A protein surface crowded with lysine and arginine poses an awkward chemical problem: its long, flexible, charged side chains are comfortable in water, and a binder must offer them something better. The target here, an RNA-binding S4 domain-containing protein from Bacteroidota, has such a surface.

Target sequence: MSAVNVRLDKYLWAIRIFKTRSQAAEAIDKGKVKHNGVAVKPSKTVKIGDCYEIKAEHKNWEIEVLELLEQRKQFSEACLFYSDLSPKEIPAKQQITFVENTGKRQSKQGRPTKKNRRLLDNLEY

Starting minibinder, 63 residues: GPPMPKTIEQIERAIDDAQGEREFYSEDAMKRGDMRAYMAINMYYGYRIAALRMRKAAKEAAQ

Structure prediction before any mutation:
Amino acid sequence: MSAVNVRLDKYLWAIRIFKTRSQAAEAIDKGKVKHNGVAVKPSKTVKIGDCYEIKAEHKNWEIEVLELLEQRKQFSEACLFYSDLSPKEIPAKQQITFVENTGKRQSKQGRPTKKNRRLLDNLEY
Amino acid sequence: GPPMPKTIEQIERAIDDAQGEREFYSEDAMKRGDMRAYMAINMYYGYRIAALRMRKAAKEAAQ
């Protein structure tokens, strides 16, 4: 089948923002995904160029759709299908395997590391 | 428990969910070095996905 009509819940799962389609659909239903500031439905057809704001468990995303994707890809491939427009700090949080201080939720100031061992360990999500 | 998927779309969602769950749990088992769990998870989900794909194909043939 063609990927011309890809549902939003399937797309967000395929690009690995969510672990399962049901989790993606639930997040969309709860208003955690917005298109142009407006809540959407899981069945919305994704179009190239759409921008979405996504509140996921470990990261708030802002993405632009670069290419449609129907089949879940590995992380290194999946990231090629969208542009990550999220506000960017120094990627210490993303690239650093975070031997993080106590209170590692959001106020992280621990010693940065160049190796992403813990980040790689967290990619299963 | 989860309802039996009845429409093609529901079956497709169930397949996609099973794929995501398989990936999540099998990667977690691999991180722990638990090869018994890794093999069991992949066998369980492999069977479940295959069954769902057969159900989808049967429904498509009936339409």

All structures and effects on binding described here come from computational prediction, and none is measured in a laboratory. Each mutant is made from the incumbent, the best design so far, and compared with it. Residues belong to the binder unless marked as the target's, and every substitution lies in the binder's first helix.

## Mutant 1

Problem: What does p.Gly20Gln, which adds a polar side chain, do to the starting design?

Solution: It gives a predicted loss. Neither version has a reliable placement on the target, so contacts cannot explain the result.

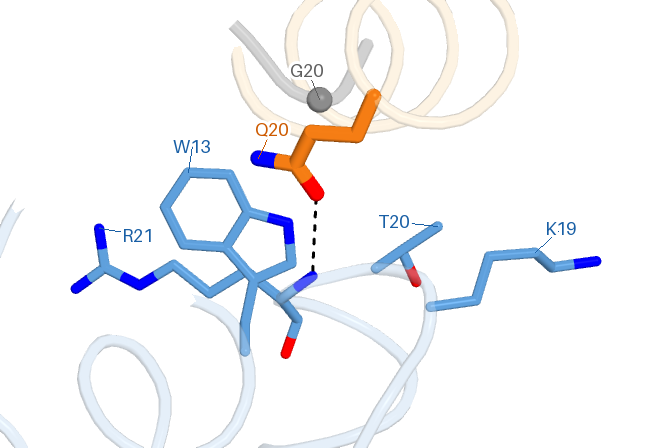
The site of p.Gly20Gln, with the old residue gray, the new one orange, and target Trp13, Lys19, Thr20 and Arg21 blue. Dashes in these pictures mark polar contacts in a single prediction; the text counts only contacts that most of the models share.

## Mutant 2

Problem: How does p.Asp16Gln, exchanging an acid for a longer amide, fare?

Solution: The mutant is a poorer predicted binder. A negative charge disappears, but with both complexes uncertain, no particular interaction can be blamed.

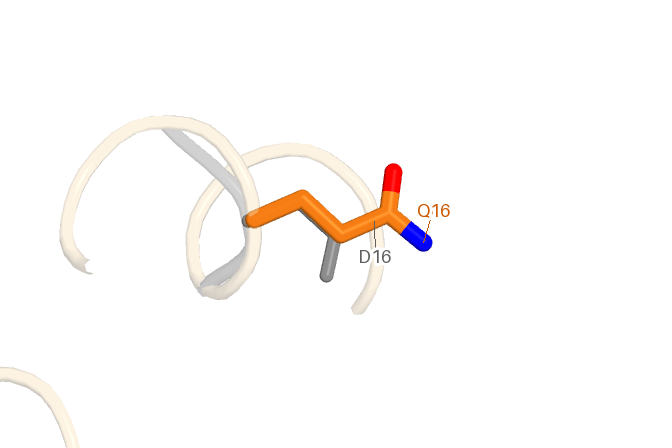
A view of p.Asp16Gln, old binder overlaid on the new pose, with no target residue close enough to draw.

## Mutant 3

Problem: Does trimming an acid to a methyl group with p.Asp28Ala matter?

Solution: Predicted binding is essentially unchanged. The binder still finds no convincing position, and the starting design remains the incumbent.

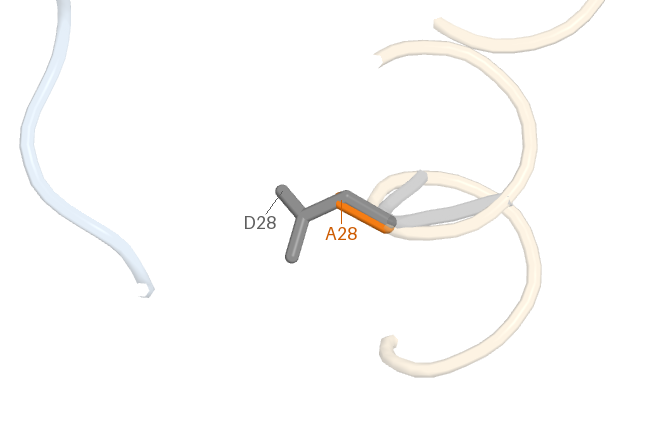
A view of p.Asp28Ala, old binder overlaid on the new pose, with no target residue in range.

## Mutant 4

Problem: What follows from p.Asp16Ser, which substitutes a small hydroxyl side chain?

Solution: A predicted loss follows. Both neutral replacements trail aspartate, hinting that its charge matters, although no dependable structure supports this.

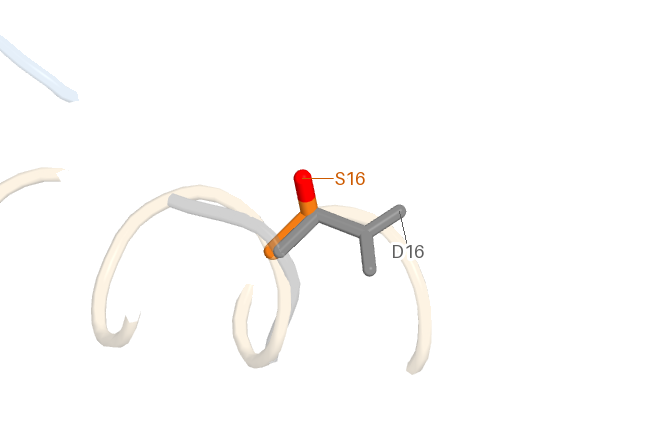
A view of p.Asp16Ser, old binder overlaid on the new pose, with no target residue nearby.

## Mutant 5

Problem: How does p.Arg13Ile + p.Glu21Met + p.Phe24Asp, redistributing charged and hydrophobic groups, compare?

Solution: It brings a large predicted gain and becomes the incumbent, carrying all three substitutions forward. A well-defined complex appears for the first time. Ile13 rests against target Arg21 and Ser22, Asp24 forms salt bridges with target Arg16 and Arg72, and Met21 has no consistent partner. Removing an arginine and placing an acid opposite arginines both plausibly suit this positive surface, but no single substitution can claim the credit.

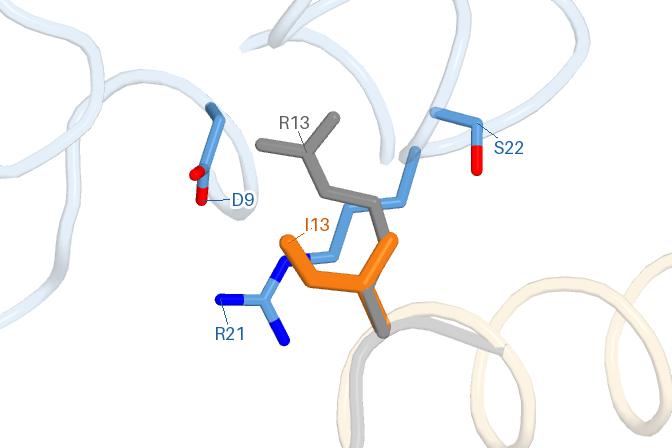
The p.Arg13Ile substitution beside target Asp9, Arg21 and Ser22, old binder overlaid on the new pose.

## Mutant 6

Problem: What is the effect of shortening an acid with p.Glu12Asp?

Solution: The prediction stays about level, and the incumbent stands. Either acid only grazes target Arg21, suggesting a peripheral position. The binder shifts and Glu9 settles against target Arg7, without net benefit.

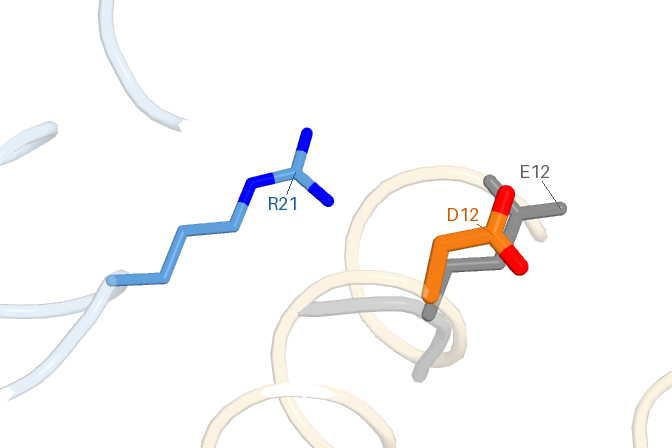
The p.Glu12Asp substitution beside target Arg21.

## Mutant 7

Problem: What happens when p.Ala18Leu + p.Asp24Glu + p.Asp28Glu enlarges three side chains?

Solution: The predicted loss is large, and the complex becomes uncertain. Ala18 and Asp28 have no lasting target contacts in the incumbent, whereas Asp24 pairs with target Arg16 and Arg72. Position 24 is therefore the natural suspect, though this mutant does not isolate it.

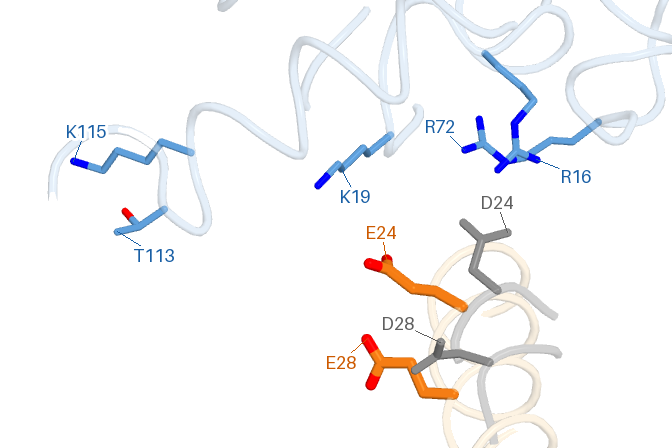
The p.Asp24Glu + p.Asp28Glu substitutions with target Arg16, Lys19, Arg72, Thr113 and Lys115.

## Mutant 8

Problem: How does p.Glu27His, replacing an acid with an imidazole ring, fare?

Solution: This is a better predicted binder, and His27 is carried forward in the new incumbent. Glu27 hydrogen-bonds to target Gln74, while His27 merely brushes it and the binder repositions. These contacts do not explain the gain.

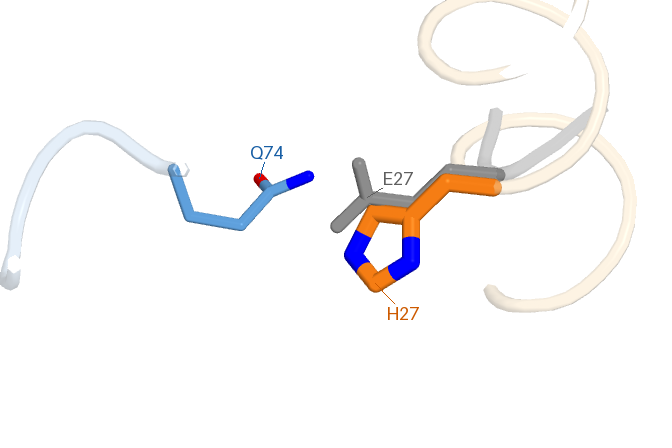
The p.Glu27His substitution beside target Gln74.

## Mutant 9

Problem: What comes of p.Asp17Leu, exchanging an acid for a branched hydrocarbon?

Solution: A large predicted loss results, with no trustworthy binding arrangement. Asp17 nestles against target Thr20, Arg21 and Ser22, hydrogen-bonding to the backbone of the latter two and to the serine side chain. Leucine has a similar shape but cannot accept hydrogen bonds, so it probably removes an anchor.

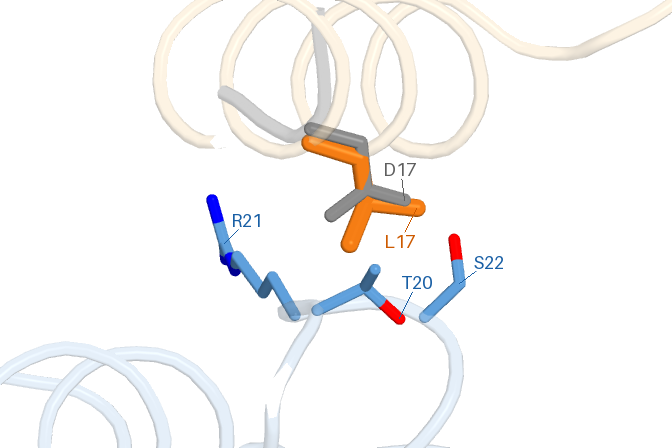
The p.Asp17Leu substitution, overlaid on the incumbent's pose, with target Thr20, Arg21 and Ser22.

## Mutant 10

Problem: Each substitution in p.Glu9Asp + p.Ile13Val + p.Asp24Glu adds or removes one carbon. What is their combined effect?

Solution: The mutant is a far poorer predicted binder and cannot be placed reliably. In the incumbent, Glu9 forms a salt bridge with target Arg7, Ile13 lies against target Arg21 and Ser22, and Asp24 holds target Arg16 and Arg72. Since every charge is preserved, side-chain size apparently matters at one or more of these positions.

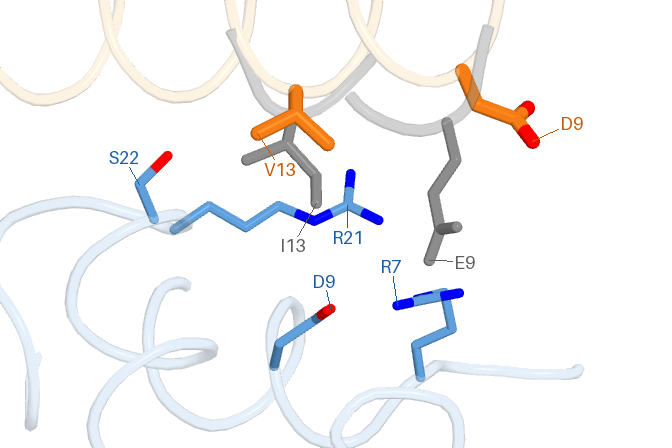
The p.Glu9Asp + p.Ile13Val substitutions with target Arg7, Asp9, Arg21 and Ser22.

## Mutant 11

Problem: How does the design respond to an extra acid from p.Ile13Asp?

Solution: It suffers a large predicted loss. The packing of Ile13 against target Arg21 and Ser22 gives way to an unresolved complex. Arginine has a hydrocarbon stem as well as a charged tip, and isoleucine may suit that stem. Repulsion from nearby target Asp9 could also contribute.

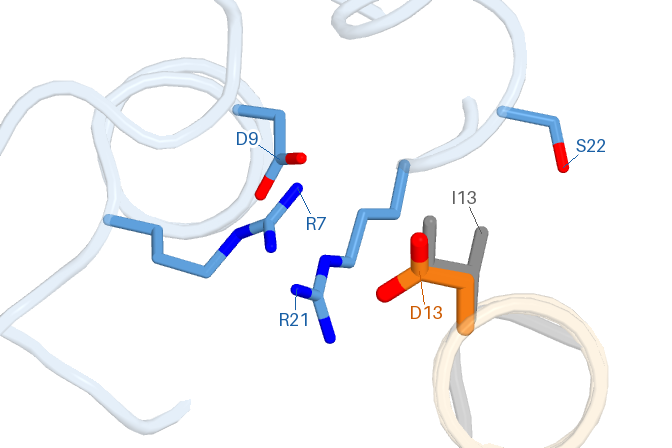
The p.Ile13Asp substitution, overlaid on the incumbent's pose, with target Arg7, Asp9, Arg21 and Ser22.

## Mutant 12

Problem: What does p.Asp16Pro, introducing a cyclic residue, do?

Solution: It makes a much poorer predicted binder with no settled position. Asp16 forms salt bridges with target Lys10 and Arg21 and leans on target Trp13 and Arg21. Proline removes the charge and tends to disrupt helices, and either effect could be responsible.

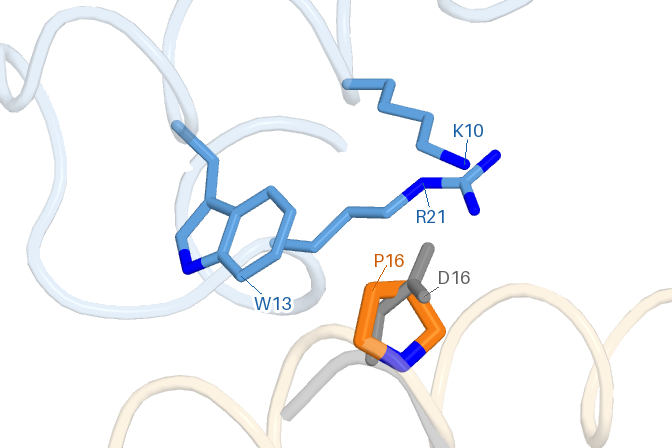
The p.Asp16Pro substitution, overlaid on the incumbent's pose, with target Lys10, Trp13 and Arg21.

## Mutant 13

Problem: How does p.Asp16Asn, giving a neutral amide of similar size, compare?

Solution: The predicted loss is again large. Asn16 still lies against target Trp13 and Arg21, with a backbone hydrogen bond to the former and a hydrogen bond to the latter, but the salt bridges to target Lys10 and Arg21 vanish.

As the binder moves, Glu9 pairs with target Arg21, and Glu23 with target Arg16 and Arg72. Meanwhile Ile13 loses its packing with target Ser22, Asp17 its packing with target Arg21, and Asp24 its bridge to target Arg16. The new pairs evidently fail to compensate. A need for charge at position 16 would also fit the glutamine, serine and proline results.

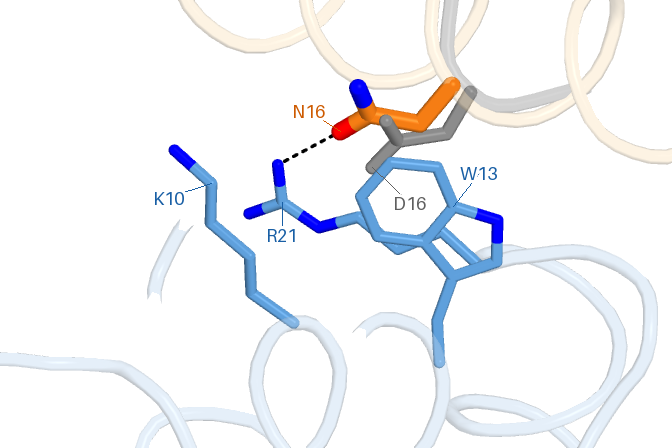
The p.Asp16Asn substitution with target Lys10, Trp13 and Arg21, old binder overlaid on the new pose.

## Mutant 14

Problem: Where does p.Glu9Gln + p.Asp24Leu + p.His27Gln leave the design?

Solution: It becomes a far poorer predicted binder. In a shifted complex, Gln9 touches target Arg7 without the former salt bridge and hydrogen-bonds to target Arg21. Leu24 trades target Arg16 and Arg72 for target Leu120 and Leu123. Gln27 loses the faint contact with target Gln74, and Asp17 no longer packs against target Arg21. The hydrophobic contacts seem a poor exchange for the ion pairs, though the three effects cannot be separated.

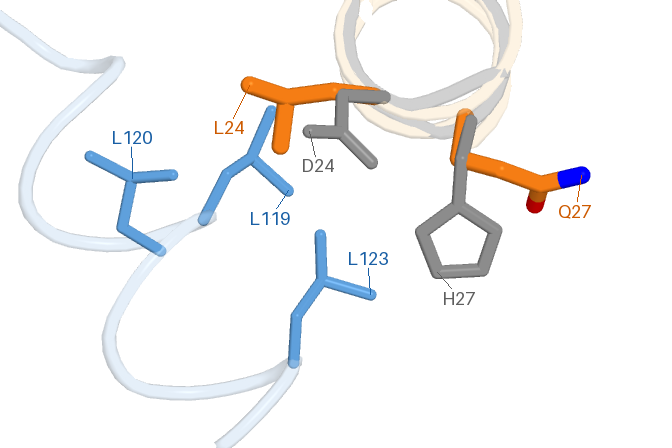
The p.Asp24Leu + p.His27Gln substitutions with target Leu119, Leu120 and Leu123, old binder overlaid on the new pose.

## Mutant 15

Problem: What results from p.Glu9Lys + p.Asp16Glu + p.Tyr25Ile?

Solution: There is a large predicted loss, and no credible complex. Lys9 puts a positive charge where Glu9 pairs with target Arg7, and Glu16 lengthens the acid that bridges target Lys10 and Arg21. Ile25 lacks the ring and hydroxyl of Tyr25, which lies against target Lys19 and hydrogen-bonds to it. Any of these changes might hurt.

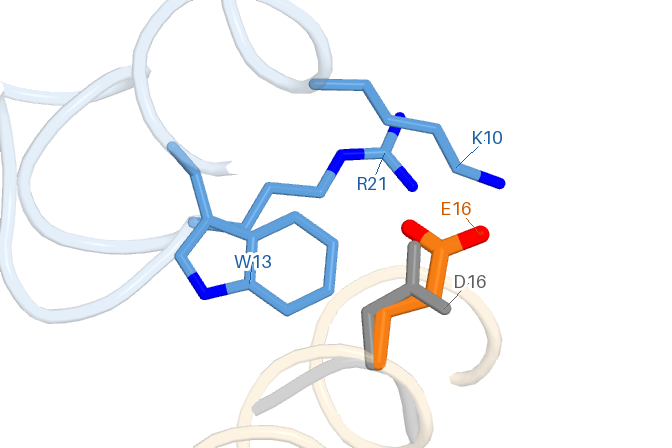
The p.Asp16Glu substitution, overlaid on the incumbent's pose, with target Lys10, Trp13 and Arg21.

## Mutant 16

Problem: What does p.Asp24Glu do on its own?

Solution: One added methylene produces a large predicted loss. The salt bridges to target Arg16 and Arg72 disappear, and Glu24 only skims target Tyr125. The binder shifts, bringing its Glu9 near the like-charged target Asp9. The arginine pair seems to require aspartate's shorter reach, which could also account for mutants 7 and 10, without clearing their other substitutions.

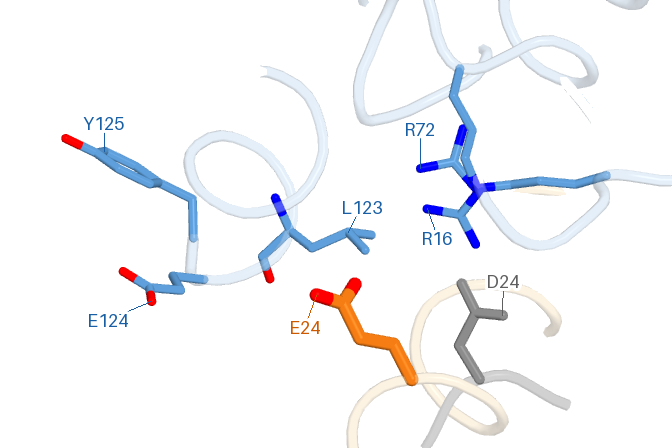
The p.Asp24Glu substitution with target Arg16, Arg72, Leu123, Glu124 and Tyr125.

## Mutant 17

Problem: How does p.Glu9Lys + p.Asp16Ile + p.Asp24Leu perform?

Solution: It is a much poorer predicted binder whose placement is uncertain. The acids that pair with target Arg7, Lys10, Arg21, Arg16 and Arg72 are all replaced, one by a base. Lost charge complementarity is the likely cause.

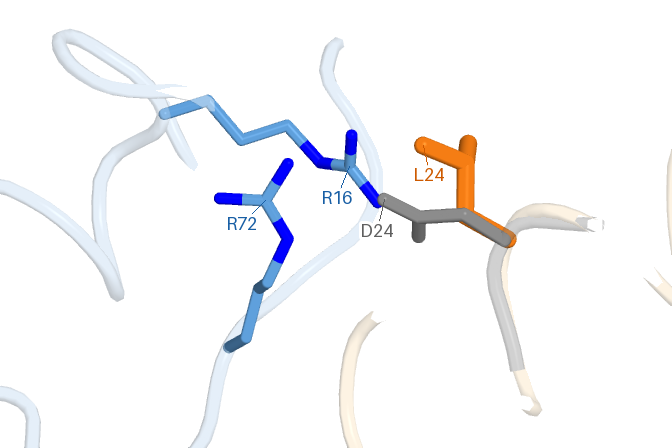
The p.Asp24Leu substitution, overlaid on the incumbent's pose, with target Arg16 and Arg72.

## Mutant 18

Problem: What is the effect of adding hydrophobic surface through p.Asp17Leu + p.Asp24Trp + p.Tyr25Trp?

Solution: The outcome is a large predicted loss, with no clear docking position. Asp17's hydrogen bonds to target Arg21 and Ser22 are forfeited, as are Asp24's salt bridges. Because p.Asp17Leu alone does comparable harm, little can be inferred about either tryptophan, including the one replacing Tyr25 beside target Lys19.

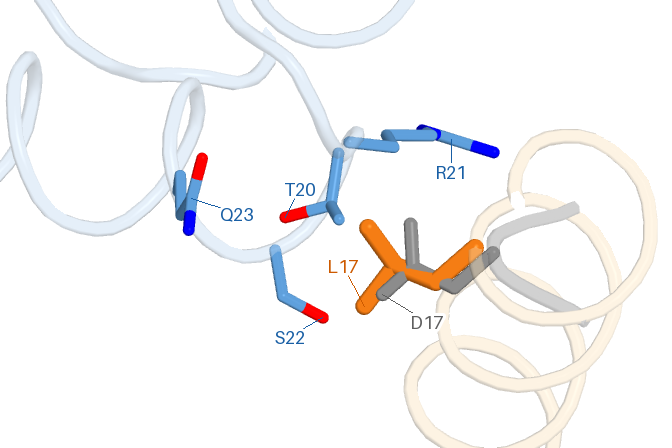
The p.Asp17Leu substitution, overlaid on the incumbent's pose, with target Thr20, Arg21, Ser22 and Gln23.

## Mutant 19

Problem: How does p.Ile13Leu + p.Asp16Ala + p.Tyr25Gly compare with the incumbent?

Solution: It is a far poorer predicted binder, lacking a dependable complex. Leu13 reshapes the side chain facing target Arg21 and Ser22, Ala16 cannot bridge target Lys10 and Arg21, and Gly25 offers target Lys19 no side chain and may loosen the helix. Earlier single substitutions suggest that losing Asp16 could suffice.

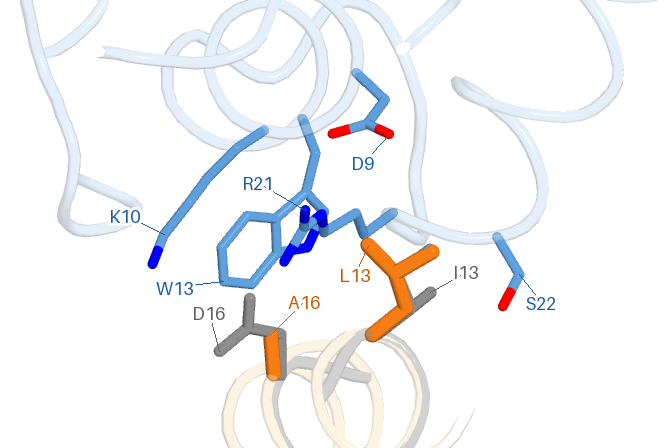
The p.Ile13Leu + p.Asp16Ala substitutions, overlaid on the incumbent's pose, with target Asp9, Lys10, Trp13, Arg21 and Ser22.

## What the target asks of a binder

The best design is mutant 8, carrying p.Arg13Ile + p.Glu21Met + p.Phe24Asp + p.Glu27His. It is a far better predicted binder than the start, with a confidently modelled interface.

Final sequence: GPPMPKTIEQIEIAIDDAQGMREDYSHDAMKRGDMRAYMAINMYYGYRIAALRMRKAAKEAAQ

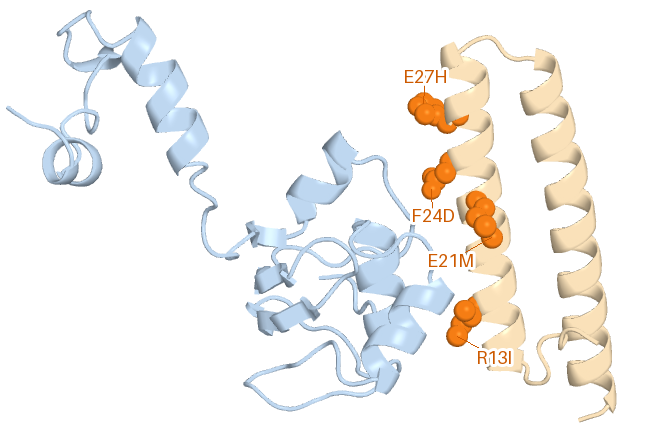
The whole final complex, with the target pale blue, the binder pale orange and side chains differing from the start as orange spheres.

The predictions favor a helix presenting precisely placed short acids: Asp16 for target Lys10 and Arg21, Asp17 for hydrogen bonds at target Arg21 and Ser22, and Asp24 for target Arg16 and Arg72. Beside them, they favor nonpolar Ile13 over another acid. Glu9 and Tyr25 engage target Arg7 and Lys19 respectively, though neither is tested alone, and histidine outperforms glutamate at position 27 for unclear reasons.

They disfavor neutralizing Asp16, making position 17 hydrophobic, charging position 13 or lengthening Asp24 by even one carbon. On this positive surface, predicted binding appears to depend on exactly where each negative charge sits.